Side-chain swaps in a nanobody against a macrolide ABC transporter protein

The target is the macrolide ABC transporter ATP-binding protein from Brachybacterium.

Target sequence: MTAASTRRERASTTSGSAPVIDLHGVRVSYGHDPALRGIDLQIAAGEQVAVMGPSGCGKSTLLHVLAGVLDADEGTRQVLGEELGALREKDRAQLRLARMGMIFQFGDLIGELTLAENLSLPLQLLGGRPARIRAEVEAMLERLGLGEVAGRRAAQVSGGQAQRAAVGRALIHQPALLLADEPTGALDTVAADTVMDALMETVTEQGTTLVVVTHDNRVAAHLDRLVSMRDGELVS

Starting nanobody, numbered sequentially along the chain: QVQLQESGGGLVQAGGSLRLSCAASGSISSPTNTTWYRQAPGKQREWVATMLFIGTAYYASSVEGRFTLSRDNAKNTVYLQMNSLKPEDTAVYYCNLQGRSGQYWGQGTQVTVSS

Here is the predicted structure of the unmutated complex.
């Protein structure tokens, strides 16, 4: 019997199970400009990993490959037990909806919708019952300190509030994998710390596997494992 | 220097279908969301539908069930399939890309639905 025998908490134990991310020799070019030059990367369930490197080193391209929105020119990509190159786009989209969350620097909320409406969307698409969705969204907004602005349109709240709501939307359906691209890069230091605290607290509570790409050491300091990237290659 | 070109508009009778395209040219190296808006003469611009970078699509209640977004990443093109068209859908339809470096707008394509 292991500490995770009931599957209640994976973040507190490490097992020898298959990695959540298992990349071998992944290459990507934009036309003639190589972006990834042979990536090998393994990430276990529940790991919280920062991928660091200078601007233009391929960090965002790596996340897009992991999400299956960008094809690899070469190599294999096993993500959440699936070889992404072998899936049809319909199946990749379903994997992203059901099993993944994404956070971007610019906050990708739908500006015409309220914060509550934005957080509801993943659960609605997954067929959740309206009353349960409302309860889960309310609880998440309270946890994020957004209860009083829940009815405000996303375009009308502060950048920090929008980004905390983006954290909530990315995690409301409890994905197995969260991919974050410079999640605080557009925020001042105080707002950035608030967003990172909310992100790490929620990810840890859910046992989510987390990959953050960033150039900011302050962001990376929140994470368990640091992987360095330069010129389309991993260097650590 | 991303440029957007909408196409696929035209005249159609009520109940008919059209497929709009939003094709992006130039280098797109960052995540983008694609949004369709529409504007009828004398009215405010109205949100129609958004496809997030990750491929998830959301729709305004007035079009849900009738309009469908899809994407061809190889062509940097997002499509809006419009079925069961109504005269109220008559408008200029605009494509918007939003990403890290800001927003890009197309010139618009006219959709006219006759009764």
């Amino acid at each position: 019997m292991t500490a995770a025998s009931t599957r209640r908490e994976r973040a507190s134990t490490t097992s020898g199970s298959a990695p959540v991310i298992d990349l071998h020799g992944v290459r990507v070019s934009y036309g003639h400009d190589p972006a990834l030059r042979g990536i090998d990367l393994q990430i276990a369930a529940g790991e919280q990993v920062a991928v660091m490197g200078p601007s233009g080193c391929g960090k965002s391209t790596l996340l897009h490959v992991l999400a299956g929105v960008l094809d690899a020119d070469e190599g294999t990509r096993q993500v959440l037990g699936e070889e992404l190159g072998a899936l049809r786009e319909k199946d990749r989209a379903q994997l992203r909806l059901a099993r993944m969350g994404m956070i971007f620097q610019f906050g990708d909320l739908i500006g015409e919708l309220t914060l509550a409406e934005n957080l509801s969307l993943p659960l609605q698409l997954l067929g959740g019952r309206p009353a349960r969705i409302r309860a889960e969204v309310e609880a998440m907004l309270e946890r994020l300190g957004l209860g009083e602005v829940a009815g405000r349109r996303a375009a009308q709240v502060s950048g920090g509030q929008a980004q905390r709501a983006a954290v909530g939307r990315a995690l409301i359906h409890q994905p197995a994998l969260l991919l974050a691209d410079e999640p605080t890069g557009a925020l001042d230091t105080v707002a950035a710390d608030t967003v990172m605290d909310a992100l790490m607290e929620t990810v840890t509570e859910q046992g989510t596997t987390l990959v953050v790409v960033t150039h900011d050491n302050r962001v990376a300091a929140h994470l368990d494992r640091l992987v360095s990237m330069r010129d389309g290659e991993l260097v650590s | 220097q991303v440029q957007l070109q909408e196409s696929g508009g035209g005249l159609v009778q009520a109940g008919g279908s059209l497929r709009l395209s939003c094709a992006a040219s130039g280098s797109i190296s960052s995540p983008t969301n694609t949004t369709w808006y529409r504007q009828a003469p004398g009215k405010q611009r109205e949100w129609v539908a958004t496809m997030l970078f990750i491929g998830t699509a959301y729709y305004a209640s007035s079009v849900e069930g009738r309009f469908t977004l899809s994407r061809d990443n190889a062509k940097n093109t997002v499509y809006l399939q419009m079925n069961s068209l109504k005269p109220e859908d008559t408008a200029v339809y605009y494509c918007n890309l939003q990403g890290r470096s800001g927003q890009y707008w197309g010139q618009g394509t006219q959709v006219t639905v006759s009764s």

All structures and binding effects described here are predicted by computation, not measured.

The first mutant, T32S/Y58V, is predicted to boost binding. In the binder's CDR2, Y58 lies against the target's I110, L121 and L125; the smaller valine keeps I110 and L121. Position 32 in CDR1 has no persistent contact before or after, and binder F53 loses the target's H64. A compact aliphatic side chain may suit this hydrophobic patch, but the swaps are not tested separately. Both enter the template, the best design so far, on which the next mutant is built.

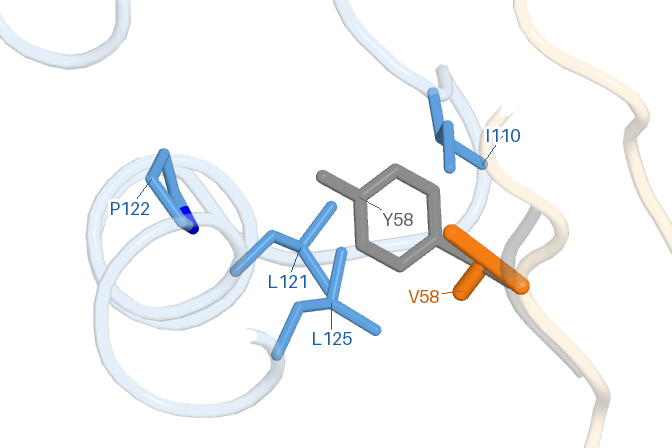
Y58V near target I110, L121 and L125, with the old side chain gray, the new one orange and target residues blue. Only one of the repeated predictions is pictured each time, with dashes for its possible hydrogen bonds; some don't hold up in repeat predictions, and the text doesn't count them.

With Q98V in CDR3, computed binding goes up. The glutamine only grazes the target's F106, whereas valine rests against F106 and G107, probably a better match for this nonpolar stretch of loop. Elsewhere, binder N33 gains a hydrogen bond to the backbone of target D108, binder T50 meets target I110, and F53 recovers H64. V98 joins the template.

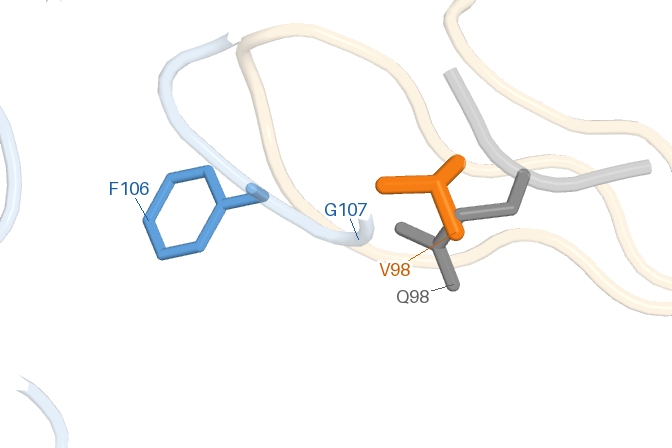
Q98V beside target F106 and G107.

R100Y, also in CDR3, leaves computed binding about the same. Arginine forms a salt bridge with the target's D181 and a hydrogen bond to its S60. Tyrosine hydrogen-bonds to both and lies against target Q105, D181 and E182, which may offset the lost charge pairing. The template keeps R100.

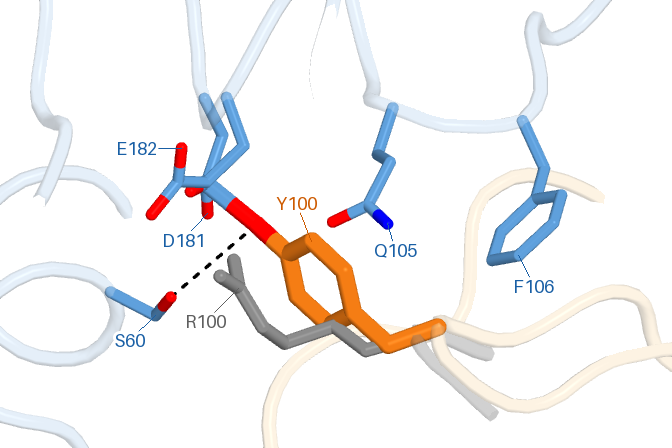
R100Y among target S60, Q105, F106, D181 and E182.

The modelled interface deteriorates with S29Q/F53E. In CDR2, F53 sits in a largely hydrophobic pocket formed by the target's H64, A67, V69, M102 and F104, and glutamate retains only F104. In CDR1, Q29 replaces a serine that brushes target S60 and H64, and gains contact and a backbone hydrogen bond with target Y30. Putting a charge in place of the ring is the likelier cause, though it is not isolated. Neither swap is kept.

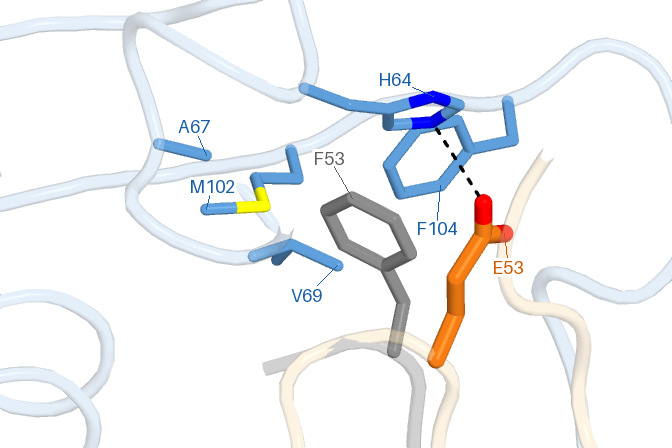
F53E with target H64, A67, V69, M102 and F104.

S30H/V98Y makes little difference to predicted binding. In CDR1, position 30 trades a hydrogen bond to target D181 for contact with target V69, while Y98 meets the same F106 and G107 as valine. Both swaps may be tolerated, or their effects may cancel. The template is unchanged.

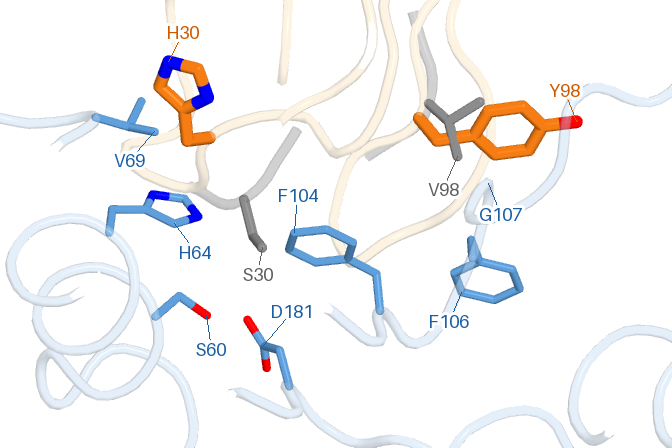
S30H/V98Y near target S60, H64, V69, F104, F106, G107 and D181.

For G99S in CDR3, computed binding holds level. Either residue only skims the target's F106. Binder F53 gains F106 and framework R71 forms a salt bridge with target E89, but the N33, T50 and F53 contacts that came with Q98V disappear. These shifts seem to balance, and G99 stays.

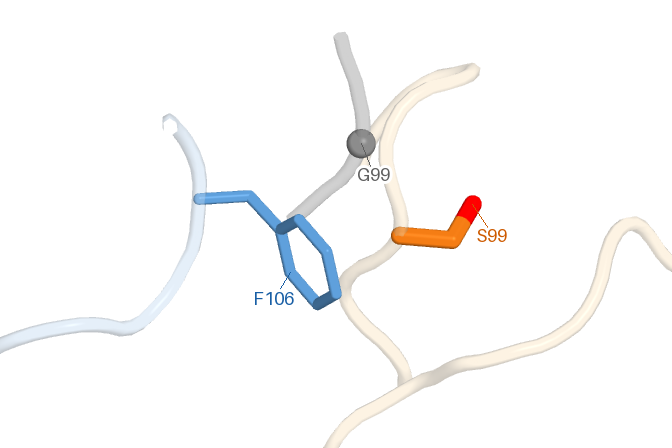
G99S next to target F106.

S29A/F53D is predicted to diminish binding sharply. A29 makes only glancing contact with the target's Y30 and H64. Like glutamate, aspartate at 53 keeps only F104 of the pocket, and it also lies close to the like charge of target D108. Binder V98 loses F106 as well. Repulsion on top of lost hydrophobic contact could explain the steeper fall, although position 29 again changes too. The mutant is dropped.

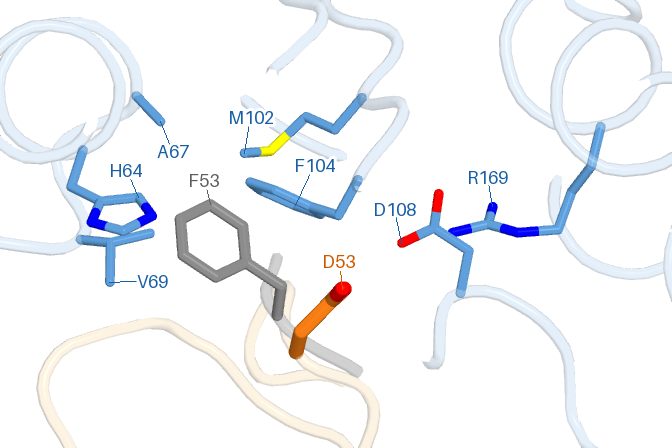
F53D with target H64, A67, V69, M102, F104 and D108.

Computed binding goes down with N33R in CDR1. Asparagine hydrogen-bonds to the backbone of the target's G107 and D108. Arginine bonds to the backbone of L109 instead, and binder V98 slips off F106. The short amide appears better matched to the distance to this loop, and the template retains it.

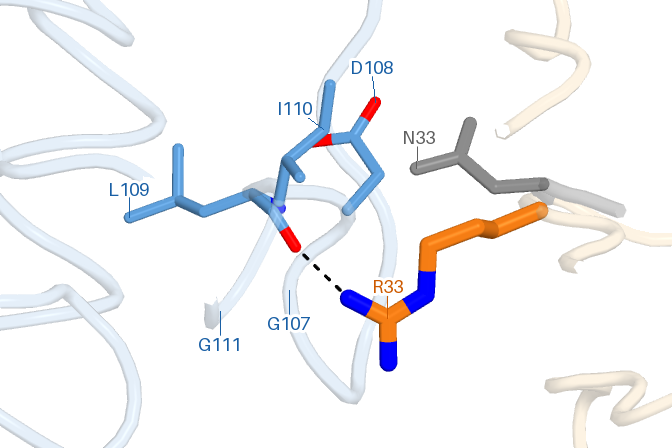
N33R along the target loop from G107 to G111.

G55S/G99S is predicted to diminish binding. In CDR2, G55 is barely in reach of the target's helical A93 and R96; serine touches A93 and hydrogen-bonds to R96. However, binder F53 loses H64, A67 and V69, and R100 comes near the like charge of target K59. New contacts from binder I54 to V69 and V58 to L125 evidently do not compensate. Since G99S alone is neutral, suspicion falls on S55, which may displace the loop carrying F53. Both glycines remain.

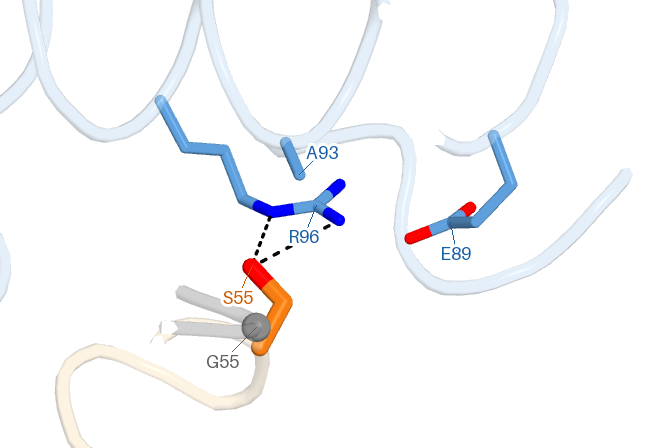
G55S beside target E89, A93 and R96.

With T50W in CDR2, the modelled interface deteriorates severely. Threonine fits against the target's I110, but the tryptophan mutant cannot be placed reliably on the target, so its contacts are unknown. The large ring probably lacks room, and T50 is retained.

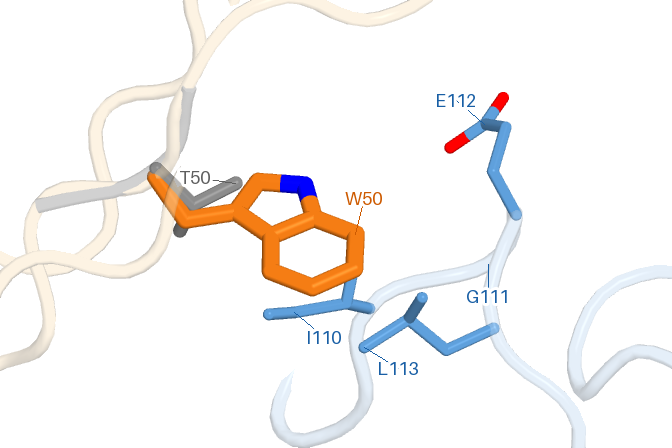
T50W laid onto the template's pose, near target I110, G111, E112 and L113.

The modelled interface improves with T56K/S101G. In CDR2, T56 touches the target's L125, whereas lysine lies along the helix at A93 and L97 and hydrogen-bonds to Q94. This suits a side chain with a hydrocarbon stem and a polar tip. In CDR3, S101 has no lasting contact and glycine just brushes target F106. Binder N33 settles against D108, while V98 loses F106. K56 offers the more visible explanation, but the gain belongs to the pair, and both enter the template.

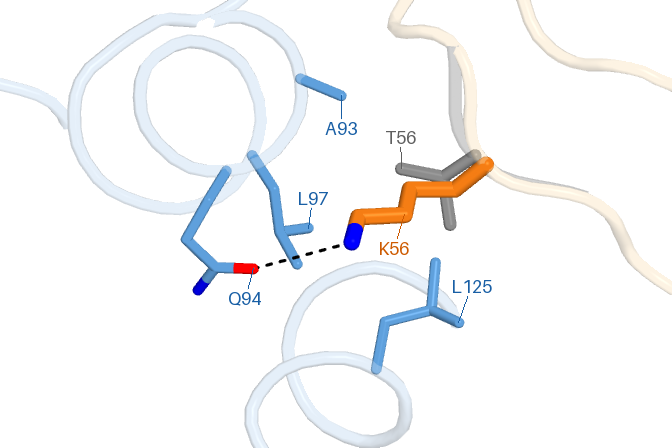
T56K with target A93, Q94, L97 and L125.

Computed binding goes down steeply with L52N in CDR2. The leucine makes only light contact with the target's D108, I110, L125 and R169, yet no dependable pose emerges for the asparagine mutant. The contacts do not explain so large an effect; leucine may support the loop's shape or shield nonpolar surface. L52 stays.

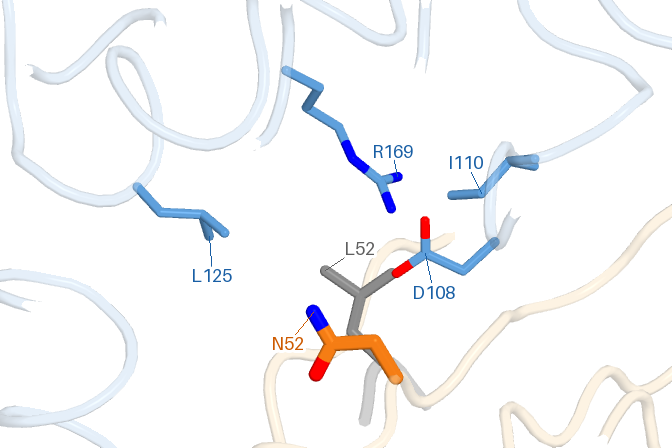
L52N laid onto the template's pose, near target D108, I110, L125 and R169.

I28T/G102R is predicted to diminish binding. Position 28 in CDR1 has no stable target contact in either form. In CDR3, arginine gives up glycine's faint contact with target F106, and binder N33 no longer rests against D108. These small changes leave the cause unclear, and the mutant is set aside.

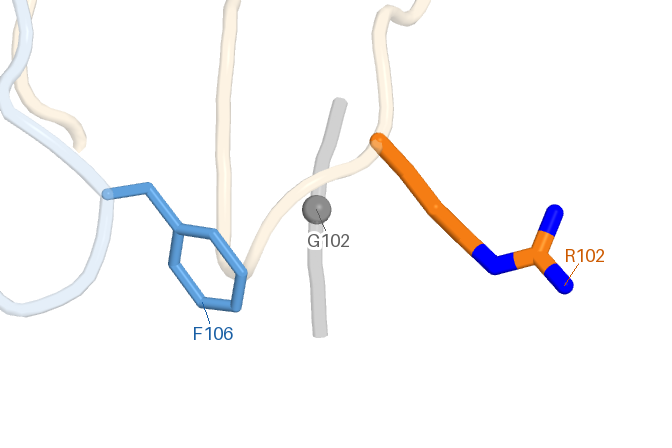
G102R near target F106.

With T50I/F53W, the modelled interface deteriorates. Isoleucine preserves the contact with target I110. Tryptophan keeps the target's A67, M102 and F104 and reaches its R96 and G101, but leaves H64 and V69. Binder S30 gains a backbone hydrogen bond to H64, while binder S32 loses F104, and binder N33 and Y37 lose hydrogen bonds to D108 and E112. Added bulk may shift the nanobody, though either swap could be responsible. Neither is adopted.

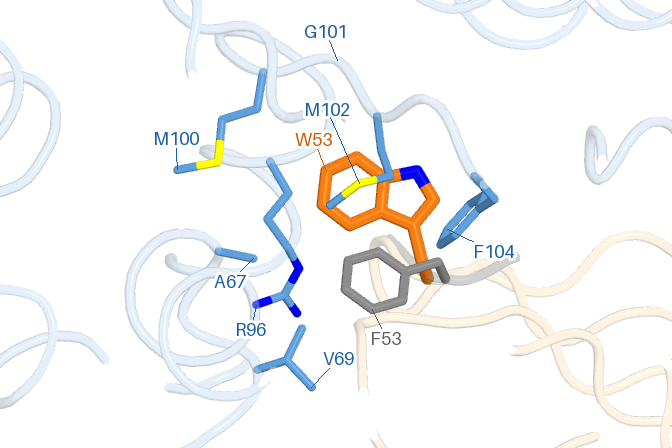
F53W with target A67, V69, R96, G101, M102 and F104.

The best design carries T32S/T56K/Y58V/Q98V/S101G. It is predicted to bind far better than the starting nanobody, and its interface is modelled with confidence.

Final sequence: QVQLQESGGGLVQAGGSLRLSCAASGSISSPSNTTWYRQAPGKQREWVATMLFIGKAVYASSVEGRFTLSRDNAKNTVYLQMNSLKPEDTAVYYCNLVGRGGQYWGQGTQVTVSS

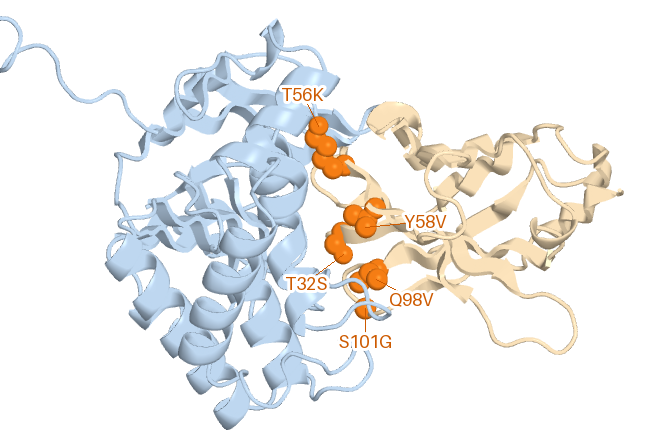
The final complex, with the target pale blue, the binder pale orange and side chains that differ from the start as orange spheres.

Against this target, the predictions favor a closely fitted hydrophobic center built on CDR2. Binder F53 fills the pocket from target H64 to F104, and I54 meets R96 and L97. T50, V58 and framework W47 gather around target I110, with L52 nearby. Lysine at 56 suits the helix bearing A93, Q94 and L97. Valine is favored over glutamine at 98, although its contact with F106 does not persist in the final model.

Around this center, the models favor polar side chains of the right reach: N33 for the backbone of target D108, framework Y37 for E112, and arginine or tyrosine at 100 for S60 and D181. They argue against tryptophan at 50, asparagine at 52 and arginine at 33. With less certainty, because the evidence comes from paired swaps, they also argue against acidic residues at 53, replacing G55, and enlarging positions 50 and 53 together.